The target is a bacterial RES domain-containing protein.

Target sequence: MDAWRLVKKRYASAPLDPVGARRYGGRWNSKGTDALYAADSISLAALEILVHLHNNDILTHFLLCKLALPDSSIMTLAQEDLPHNWRGDPPPASTQAIGDQWLRANLALALRVPSTVIPQQYNLLINPRHSDFPALLGNLDCEGFHFDPRLAGQ

Starting nanobody, numbered sequentially along the chain: EVQLVESGGGLVQPGGSLRLSCAASGFTYDGVMLGWFRQAPGQEREFVAWIQIATGSTYYSDSAKGRFTISRDNAKNTVYLQMNSLKPEDTGVYFCAKWIVVPATQTLRISWGQGTQVTVSS

Here is the predicted structure of the unmutated complex.
């Protein structure tokens, strides 16, 4: 399957750098754990970054990266098994613990996890320490991306 | 079909200790993790501790570090949570959780136990 990641263009030299998730944590990783996030569609990738952008940043230049994930490299987290606080804000320790342990167990390249932005859709939690990650990086296909200026409002 | 059975809950005074047990009624796979979550009345379920079965690696919440110890008995397929220096805020239902891989569907499942009550009151 194809997964999608948006980054600000100033990060174009390392669009799959896990430093942001390691430094700040994410919904599925605690601070200090390397992780990478992508979405299962371009529109979801756009929404995921938009919910965290300041209006001044919306009109800046972005890089849209396509990640080619073999179907055999993807596991799916069963939604019915999630702790009921999985959508909490800030990200709860329960979902971070699940993600941290999946990353440490190193079972596959990617885990499909539900999106809190669009719960009917999925993000990908990608393990940058998995042996298949260098091939993913080597096959990365990126292009310039701009949000429609109307999203910055008036 | 694996079931998780928690035991060892009860009533203790502040500063006391309890040892919780979580027995799996099936074979435990390498790469499987077992852990503990807790939930106070009217609160959301929160993470306490995990152990990776194959390696013995452990991970704790900030509230558990230094007071709680998670461990495994491989022969019994049982995971323990030793809780020391208990405080009233540790009161709640403690749930065991097991991380299960279903190979046929490449699915990660999480199995939850029914819970065991821990009450810390002065």
């Amino acid at each position: 399957m194809d997964a999608w990641r948006l980054v600000k263009k100033r990060y174009a030299s390392a669009p799959l750098d896990p430093v942001g998730a390691r430094r700040y944590g994410g919904r599925w990783n605690s601070k200090g754990t390397d992780a990478l996030y992508a979405a299962d569609s371009i529109s979801l990738a756009a929404l995921e970054i938009l919910v965290h952008l300041h209006n001044n940043d919306i009109l800046t230049h972005f890089l849209l990266c396509k990640l080619a994930l073999p179907d055999s490299s993807i596991m799916t987290l069963a939604q019915e098994d999630l702790p009921h606080n999985w959508r909490g804000d800030p990200p709860p320790a329960s979902t971070q613990a699940i993600g941290d342990q999946w990353l440490r167990a190193n079972l596959a390249l990617a885990l499909r996890v539900p999106s809190t932005v669009i719960p009917q859709q999925y993000n990908l939690l990608i393990n940058p320490r998995h042996s298949d990650f260098p091939a993913l990086l080597g096959n990365l296909d990126c292009e310039g991306f701009h949000f429609d200026p109307r999203l910055a409002g008036q | 079909e694996v079931q998780l059975v928690e035991s060892g809950g009860g009533l203790v005074q502040p500063g006391g200790s309890l040892r919780l047990s979580c027995a799996a009624s099936g074979f435990t796979y390498d790469g499987v993790m077992l852990g503990w979550f807790r939930q106070a009345p009217g609160q959301e379920r929160e993470f306490v501790a995990w152990i990776q079965i194959a390696t013995g690696s452990t991970y704790y919440s900030d509230s558990a570090k230094g007071r709680f110890t998670i461990s495994r008995d491989n022969a019994k397929n049982t995971v323990y949570l030793q809780m020391n220096s208990l405080k009233p805020e540790d009161t709640g239902v403690y749930f065991c959780a097991k991380w299960i891989v279903v190979p046929a569907t490449q699915t990660l499942r999480i199995s939850w136990g029914q819970g065991t009550q821990v009450t810390v009151s002065s």

Every structure and outcome here is a prediction, with no binding experiment behind it.

## Mutant 1: Q106R

We begin in the binder's CDR3, where Gln106 hydrogen-bonds to the backbone of target Asp71, Ser72 and Ile74, and pairs main chain to main chain with Thr76. Changing it to arginine brings a large predicted gain. This mutant becomes the reference, the best design so far, on which we build and against which we compare.

Arg106 keeps those bonds except the one to Asp71, and rests against target Ser72. A positive charge may suit the surroundings of acidic Asp71, but no salt bridge appears, and the contacts alone don't explain so large an effect.

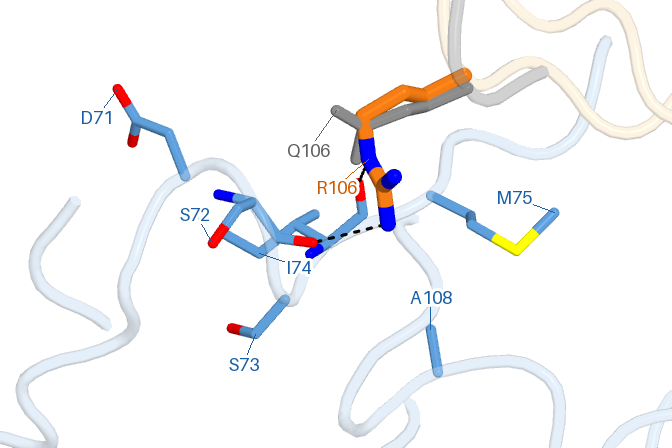
Q106R beside target Asp71, Ser72 and Ile74, with the old side chain in gray, the new one in orange and target residues in blue. Throughout, dashed lines are the polar contacts of just the one model drawn; the text goes by what most predictions agree on, which may be fewer bonds.

## Mutant 2: Q52F and W99I

In the binder, Gln52 of CDR2 grazes target Arg104 and Ala105, while Trp99 of CDR3 lies against a target helix at Ile98, Gln101 and Trp102. With phenylalanine and isoleucine in their places, predicted affinity hardly moves, and the reference stays.

The binder shifts, Phe52 meets target Asp100 and Gln101, and the smaller Ile99 no longer reaches target Trp102. Gains and losses may cancel.

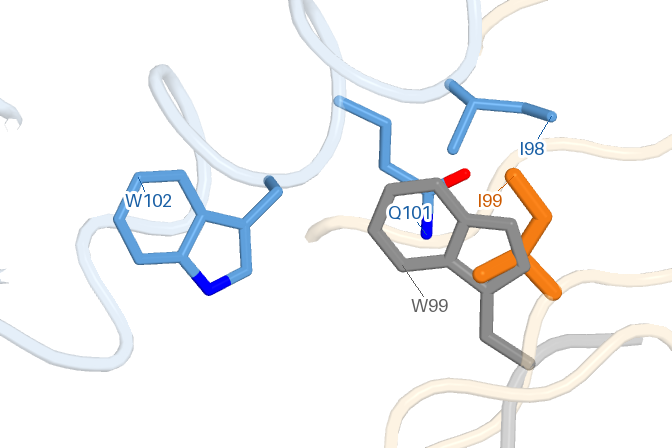
W99I with target Ile98, Gln101 and Trp102.

## Mutant 3: I110T

Binder Ile110, in CDR3, touches target Ile98 and Asp81, and its backbone hydrogen-bonds to that aspartate. The threonine mutant underperforms in silico, so we leave it behind.

Thr110 holds on to Asp81 but loses Ile98. The pose changes, and binder Trp112 gives up its bond to the Asp81 backbone. Threonine is probably too small and polar to cover this hydrophobic spot.

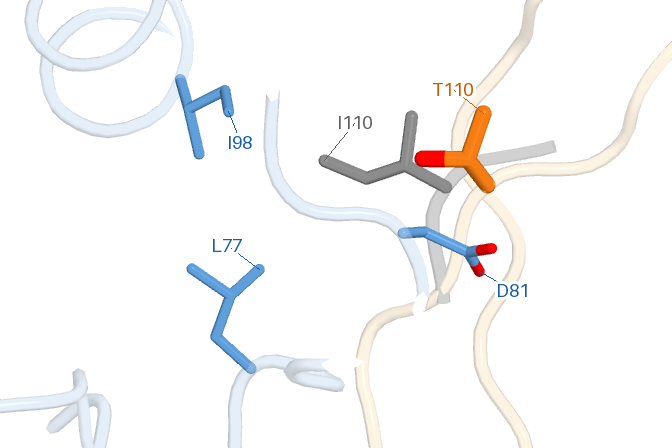
I110T with target Leu77, Asp81 and Ile98.

## Mutant 4: I110H

Now histidine replaces that same isoleucine between target Asp81 and Ile98. The modelled interaction gets much weaker, and the mutation is dropped.

His110 adds a hydrogen bond to Asp81, yet the Ile98 contact again disappears and the binder moves. An extra polar bond apparently cannot make up for lost nonpolar packing.

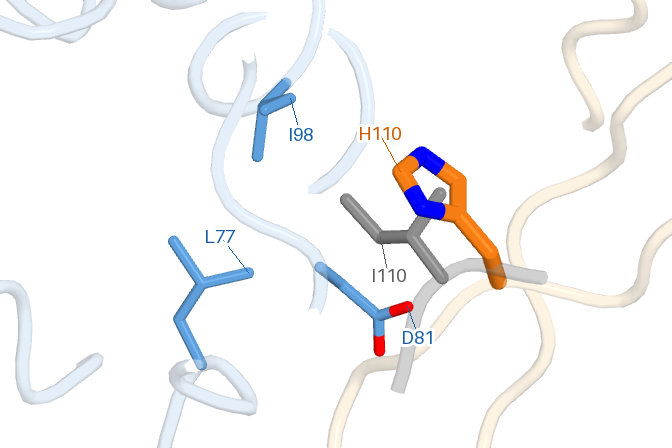
I110H among target Leu77, Asp81 and Ile98.

## Mutant 5: Q52E and R106K

Binder Gln52, at the fringe of target Arg104 and Ala105, becomes glutamate. Binder Arg106, bonded to the target backbone at Ser72, Ile74 and Thr76, becomes lysine. By the model, this mutant is about as likely to bind as the reference, which we keep.

In a shifted pose, Glu52 forms a salt bridge with target Arg104. Lys106 lies against target Met75 and retains only the main-chain bond to Thr76. The new bridge might offset the lost bonds, or neither may matter much.

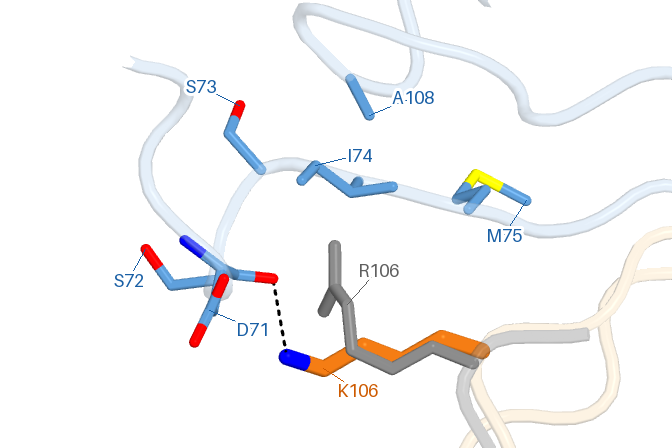
R106K near target Ser72, Ile74 and Met75.

## Mutant 6: W99M and I110L

Both mutations sit in CDR3. Binder Trp99 covers target Ile98, Gln101 and Trp102, and binder Ile110 touches target Asp81 and Ile98. With methionine and leucine there, predicted affinity increases, and we have a new reference.

Leu110 preserves the isoleucine's contacts. Met99 keeps Ile98 and Gln101, while binder Leu108 takes over contact with Trp102. Trading a bulky ring for a flexible chain may let these hydrophobic side chains settle together, though we can't credit either mutation alone.

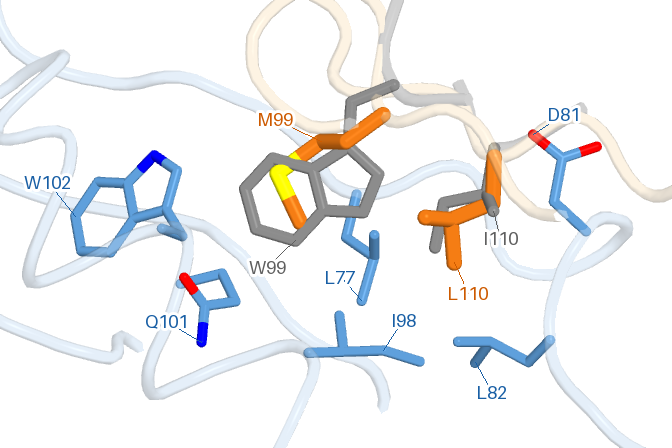
W99M and I110L with target Asp81, Ile98, Gln101 and Trp102.

## Mutant 7: V32I and Q52E

Binder Val32, in CDR1, leans on target Leu107, and binder Gln52 just brushes target Ala105. Isoleucine and glutamate at these positions make no clear predicted difference, and neither is carried forward.

Ile32 touches the same leucine, and Glu52 finds no stable partner, so the interface seems to gain nothing.

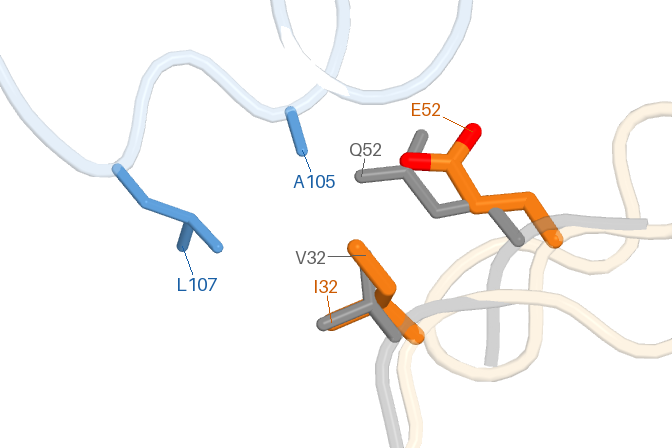
V32I and Q52E with target Ala105 and Leu107.

## Mutant 8: Y59T and R106K

Tyr59 in the binder's CDR2 lies against target Gln101 and Arg104, while binder Arg106 now touches target Ser72 and Met75. The mutant with threonine and lysine performs on a par with the reference in silico and is set aside.

Thr59 exchanges the ring's packing for a hydrogen bond to Arg104. Lys106 loses Ser72 but keeps Met75 and the main-chain bond to target Thr76. Lysine is tolerated in two different pairings, which suggests that either long, positive side chain can serve here.

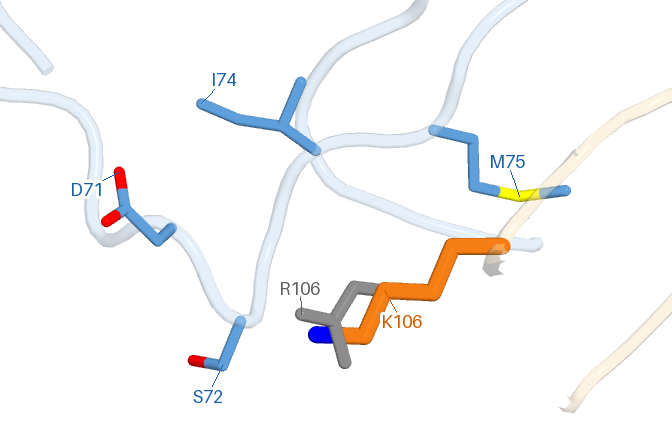
R106K alongside target Asp71, Ser72, Ile74 and Met75.

## Mutant 9: Q52E

Here glutamate alone replaces binder Gln52, whose only contact is a glancing one with target Ala105. The modelled interaction is about as strong as before, so the reference stands.

Glu52 merely skims target Arg104. The salt bridge of mutant 5 doesn't recur, and may depend on that mutant's shifted pose.

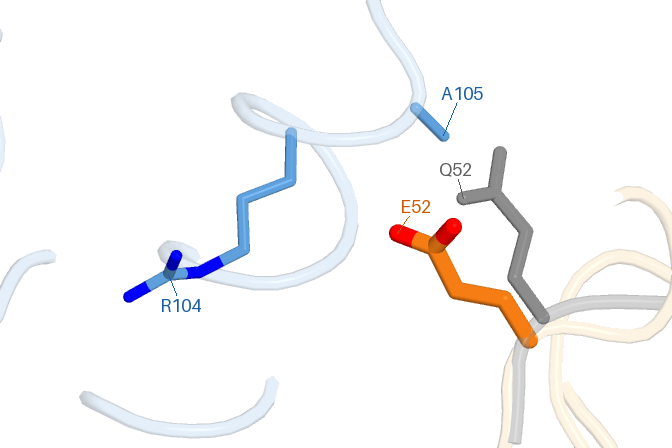
Q52E with target Arg104 and Ala105.

## Mutant 10: I100W and V101Y

Two aromatic rings enter CDR3, replacing binder Ile100, which has no lasting target contact, and Val101, which touches target Met75. The pair outperforms the reference in silico and takes its place.

Tyr101 still touches Met75, and Trp100 still lacks a partner. Binder Arg106 and Arg109 even lose their packing against target Ser72 and Ala78, respectively. These contacts don't account for the gain. The rings could help shape the loop, but that is a guess.

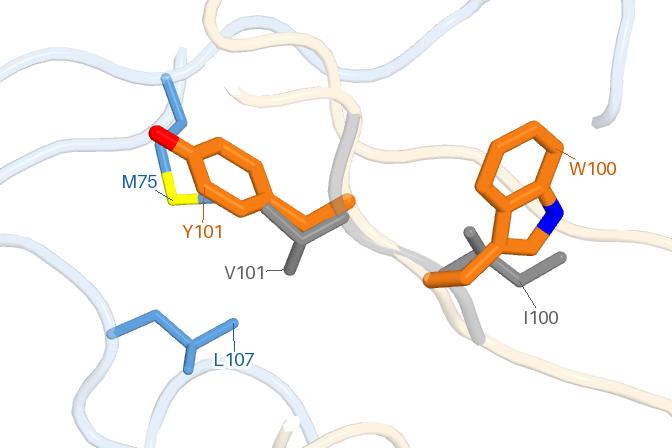
I100W and V101Y with target Met75 and Leu107.

## Mutant 11: L108F and L110K

Binder Leu108 sits in a hydrophobic pocket of target Met75, Leu77, Trp102 and Leu111, its backbone paired with Thr76 and Ala78. Nearby, binder Leu110 covers target Ile98. Substituting phenylalanine and lysine causes a large predicted loss, and both leucines stay.

Phe108 loses Leu77, Leu111 and the bond to Ala78. Lys110 leaves Ile98 and bonds to the target backbone at Asp81 and Leu82. As the pose shifts, binder Phe37, Phe47 and Trp50 also lose contacts along the target helix. Excess bulk and a charge on a nonpolar patch could both contribute.

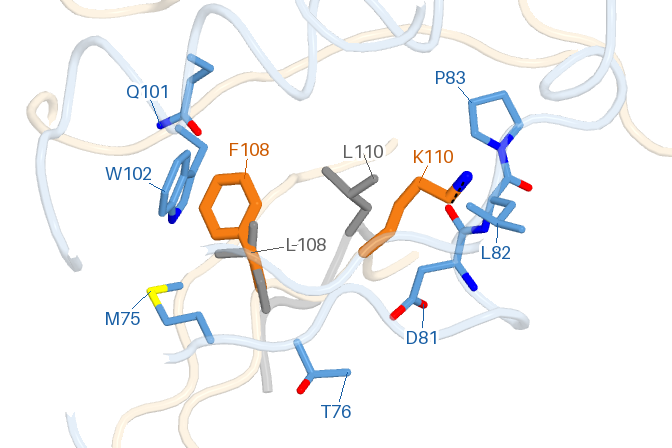
L108F and L110K with target Met75, Asp81, Leu82 and Trp102.

## Mutant 12: Q52E

Glutamate returns, this time on the reference carrying the new CDR3 rings, where binder Gln52 still only grazes target Ala105. Predicted affinity is essentially unchanged, and we keep glutamine.

Glu52 makes only faint contact with target Arg104 and Ala105. Having an opposite charge nearby seems to count for little at this edge.

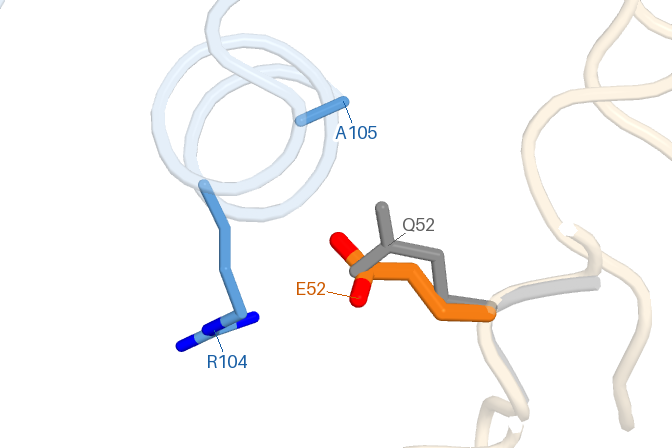
Q52E near target Arg104 and Ala105.

## Mutant 13: V102I

Binder Val102 belongs to CDR3 but doesn't consistently reach the target. Isoleucine gives neither a predicted gain nor a loss, and isn't kept.

Ile102 is likewise out of contact, which probably explains the indifference, although binder Arg106 picks up packing against target Ser72 and Met75.

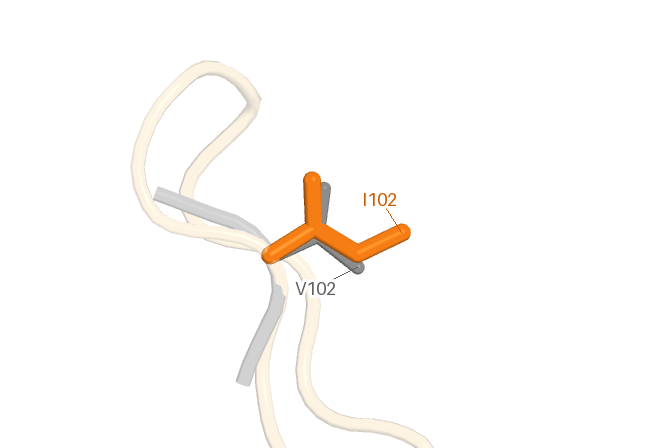
V102I, with no target residue close enough to draw.

## Mutant 14: L108G

Glycine removes the side chain of binder Leu108 from among target Met75, Leu77, Trp102 and Leu111. By the model, this mutant is far less likely to bind, and it is discarded.

The binder can't be placed reliably, so we have no new contacts to read. Glycine presumably empties the pocket and loosens the backbone that pairs with the target strand. With only one mutation, we can pin the loss on this position.

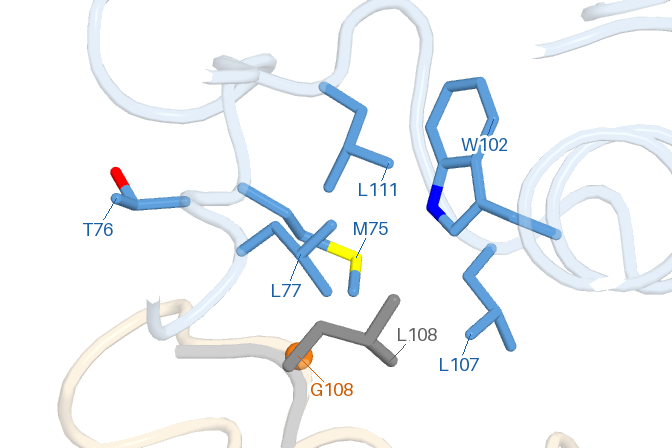
L108G with target Met75, Leu77, Trp102 and Leu111.

## Mutant 15: G31P and L108F

Proline replaces binder Gly31, a CDR1 residue with no regular target partner, and phenylalanine replaces the pocket-filling Leu108. Predicted affinity decreases sharply, leaving the reference in place.

Pro31 gains no contact. Phe108 keeps both backbone bonds and touches target Leu77, Trp102 and Leu107, but loses Met75 and Leu111. Both mutants carrying this ring miss Leu111, which suggests a poor fit. Each has a second mutation, however, and here proline might also strain CDR1.

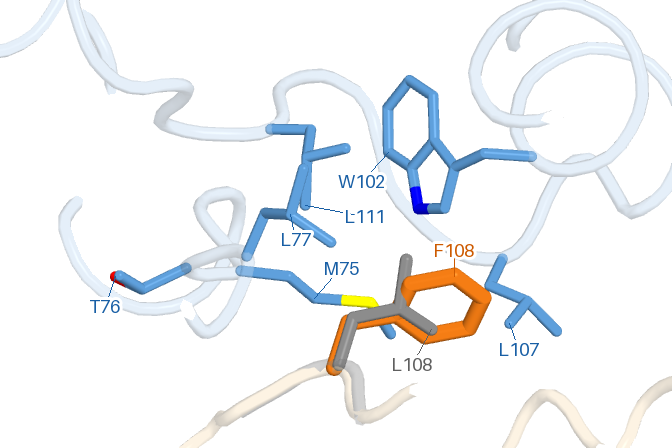
L108F with target Leu77, Trp102, Leu107 and Leu111.

## Mutant 16: S57N

In CDR2, binder Ser57 makes no sustained contact with the target. With asparagine, the modelled interaction gets neither stronger nor weaker, so serine remains.

Asn57 finds no partner either, and one small polar residue seems as good as the other.

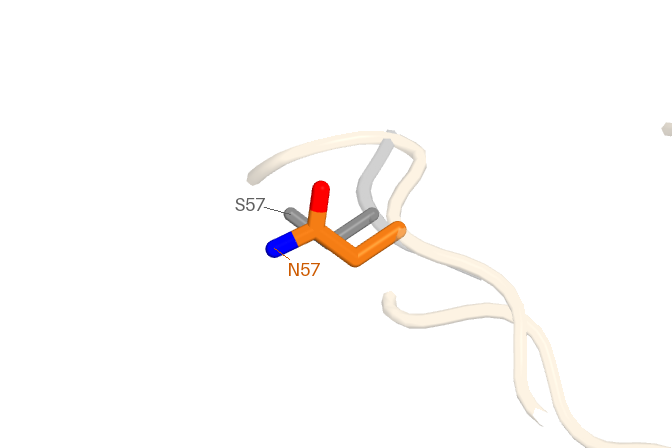
S57N, with no target residue near enough to show.

## Mutant 17: D30N and M33A

In CDR1, binder Asp30 has no steady partner, and Met33 rests on target Gln101. Changing them to asparagine and alanine makes the modelled interaction stronger, and this mutant becomes the reference.

Asn30 stays out of contact, while Ala33 still touches Gln101. Binder Trp50 now packs against target Ala97 and hydrogen-bonds to its backbone, and binder Tyr101 reaches target Leu107. The smaller alanine may give Trp50 room to approach the helix, though removing the aspartate's charge could also help.

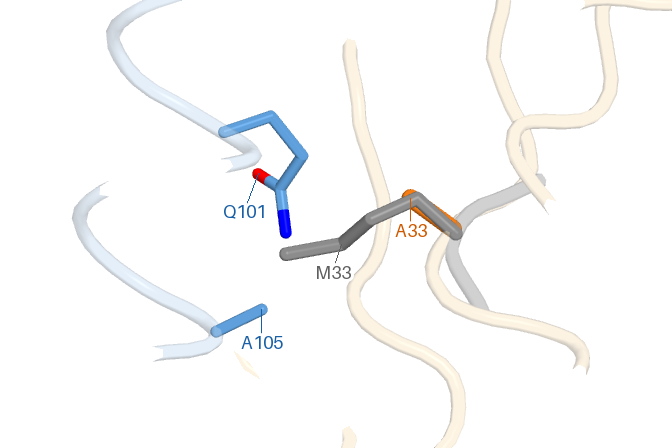
M33A with target Gln101 and Ala105.

## Mutant 18: V32P and L110V

Binder Val32, against target Leu107, becomes proline, and binder Leu110, against target Ile98, becomes valine. In silico the mutant roughly matches the reference and doesn't replace it.

Pro32 touches target Ala105 instead. Val110 keeps Ile98 and its backbone bond to target Asp81. Valine is close to threonine in size, so polarity may be the greater problem in mutant 3, although the backgrounds differ.

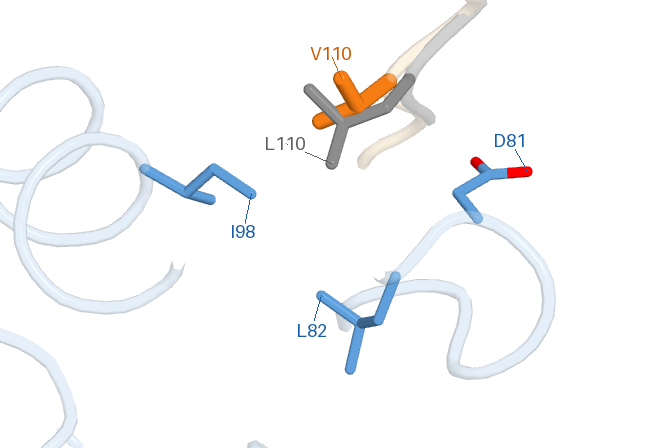
L110V with target Asp81, Leu82 and Ile98.

## The final design and what the target favors

The best design overall is mutant 17, which carries D30N, M33A, W99M, I100W, V101Y, Q106R and I110L. By the model, it is far more likely to bind than the starting nanobody, and its interface is predicted with confidence.

Final sequence: EVQLVESGGGLVQPGGSLRLSCAASGFTYNGVALGWFRQAPGQEREFVAWIQIATGSTYYSDSAKGRFTISRDNAKNTVYLQMNSLKPEDTGVYFCAKMWYVPATRTLRLSWGQGTQVTVSS

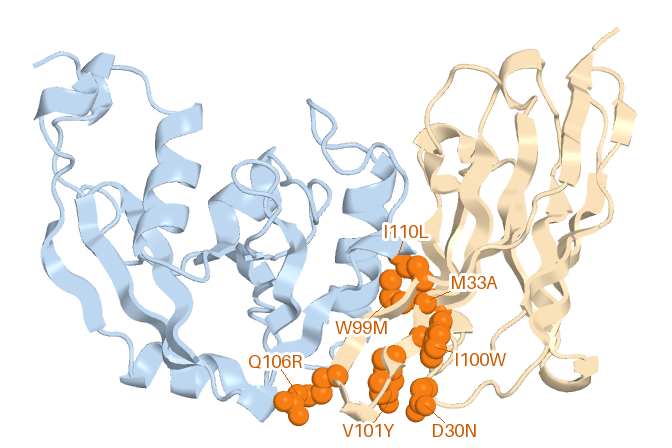
The final complex, with the target in pale blue, the binder in pale orange and side chains that differ from the start as orange spheres.

The predictions favor a binder whose CDR3 pairs its backbone with target Thr76 and Ala78 and fills the hydrophobic surface alongside. That means leucine at binder position 108, reaching target Met75, Leu77, Trp102 and Leu111, and an aliphatic side chain at 110, covering target Ile98. Binder position 106 favors arginine over glutamine, with lysine apparently tolerated. Binder Arg109 and Trp112 hold target Asp81 through a salt bridge and a bond to its backbone, though no mutant tests them.

Along the target helix, the favored design lays binder Phe37, Phe47, Trp50 and Tyr59 beside the less bulky Ala33 and Met99, while binder Tyr101 touches target Met75 and Leu107. The support for that alanine, methionine and Tyr101 comes only from paired mutations.

The substitutions tried at binder positions 32, 52, 57 and 102 offer little predicted benefit. The ones to avoid are glycine and probably phenylalanine at 108, and polar or charged side chains at 110, even when they add a hydrogen bond.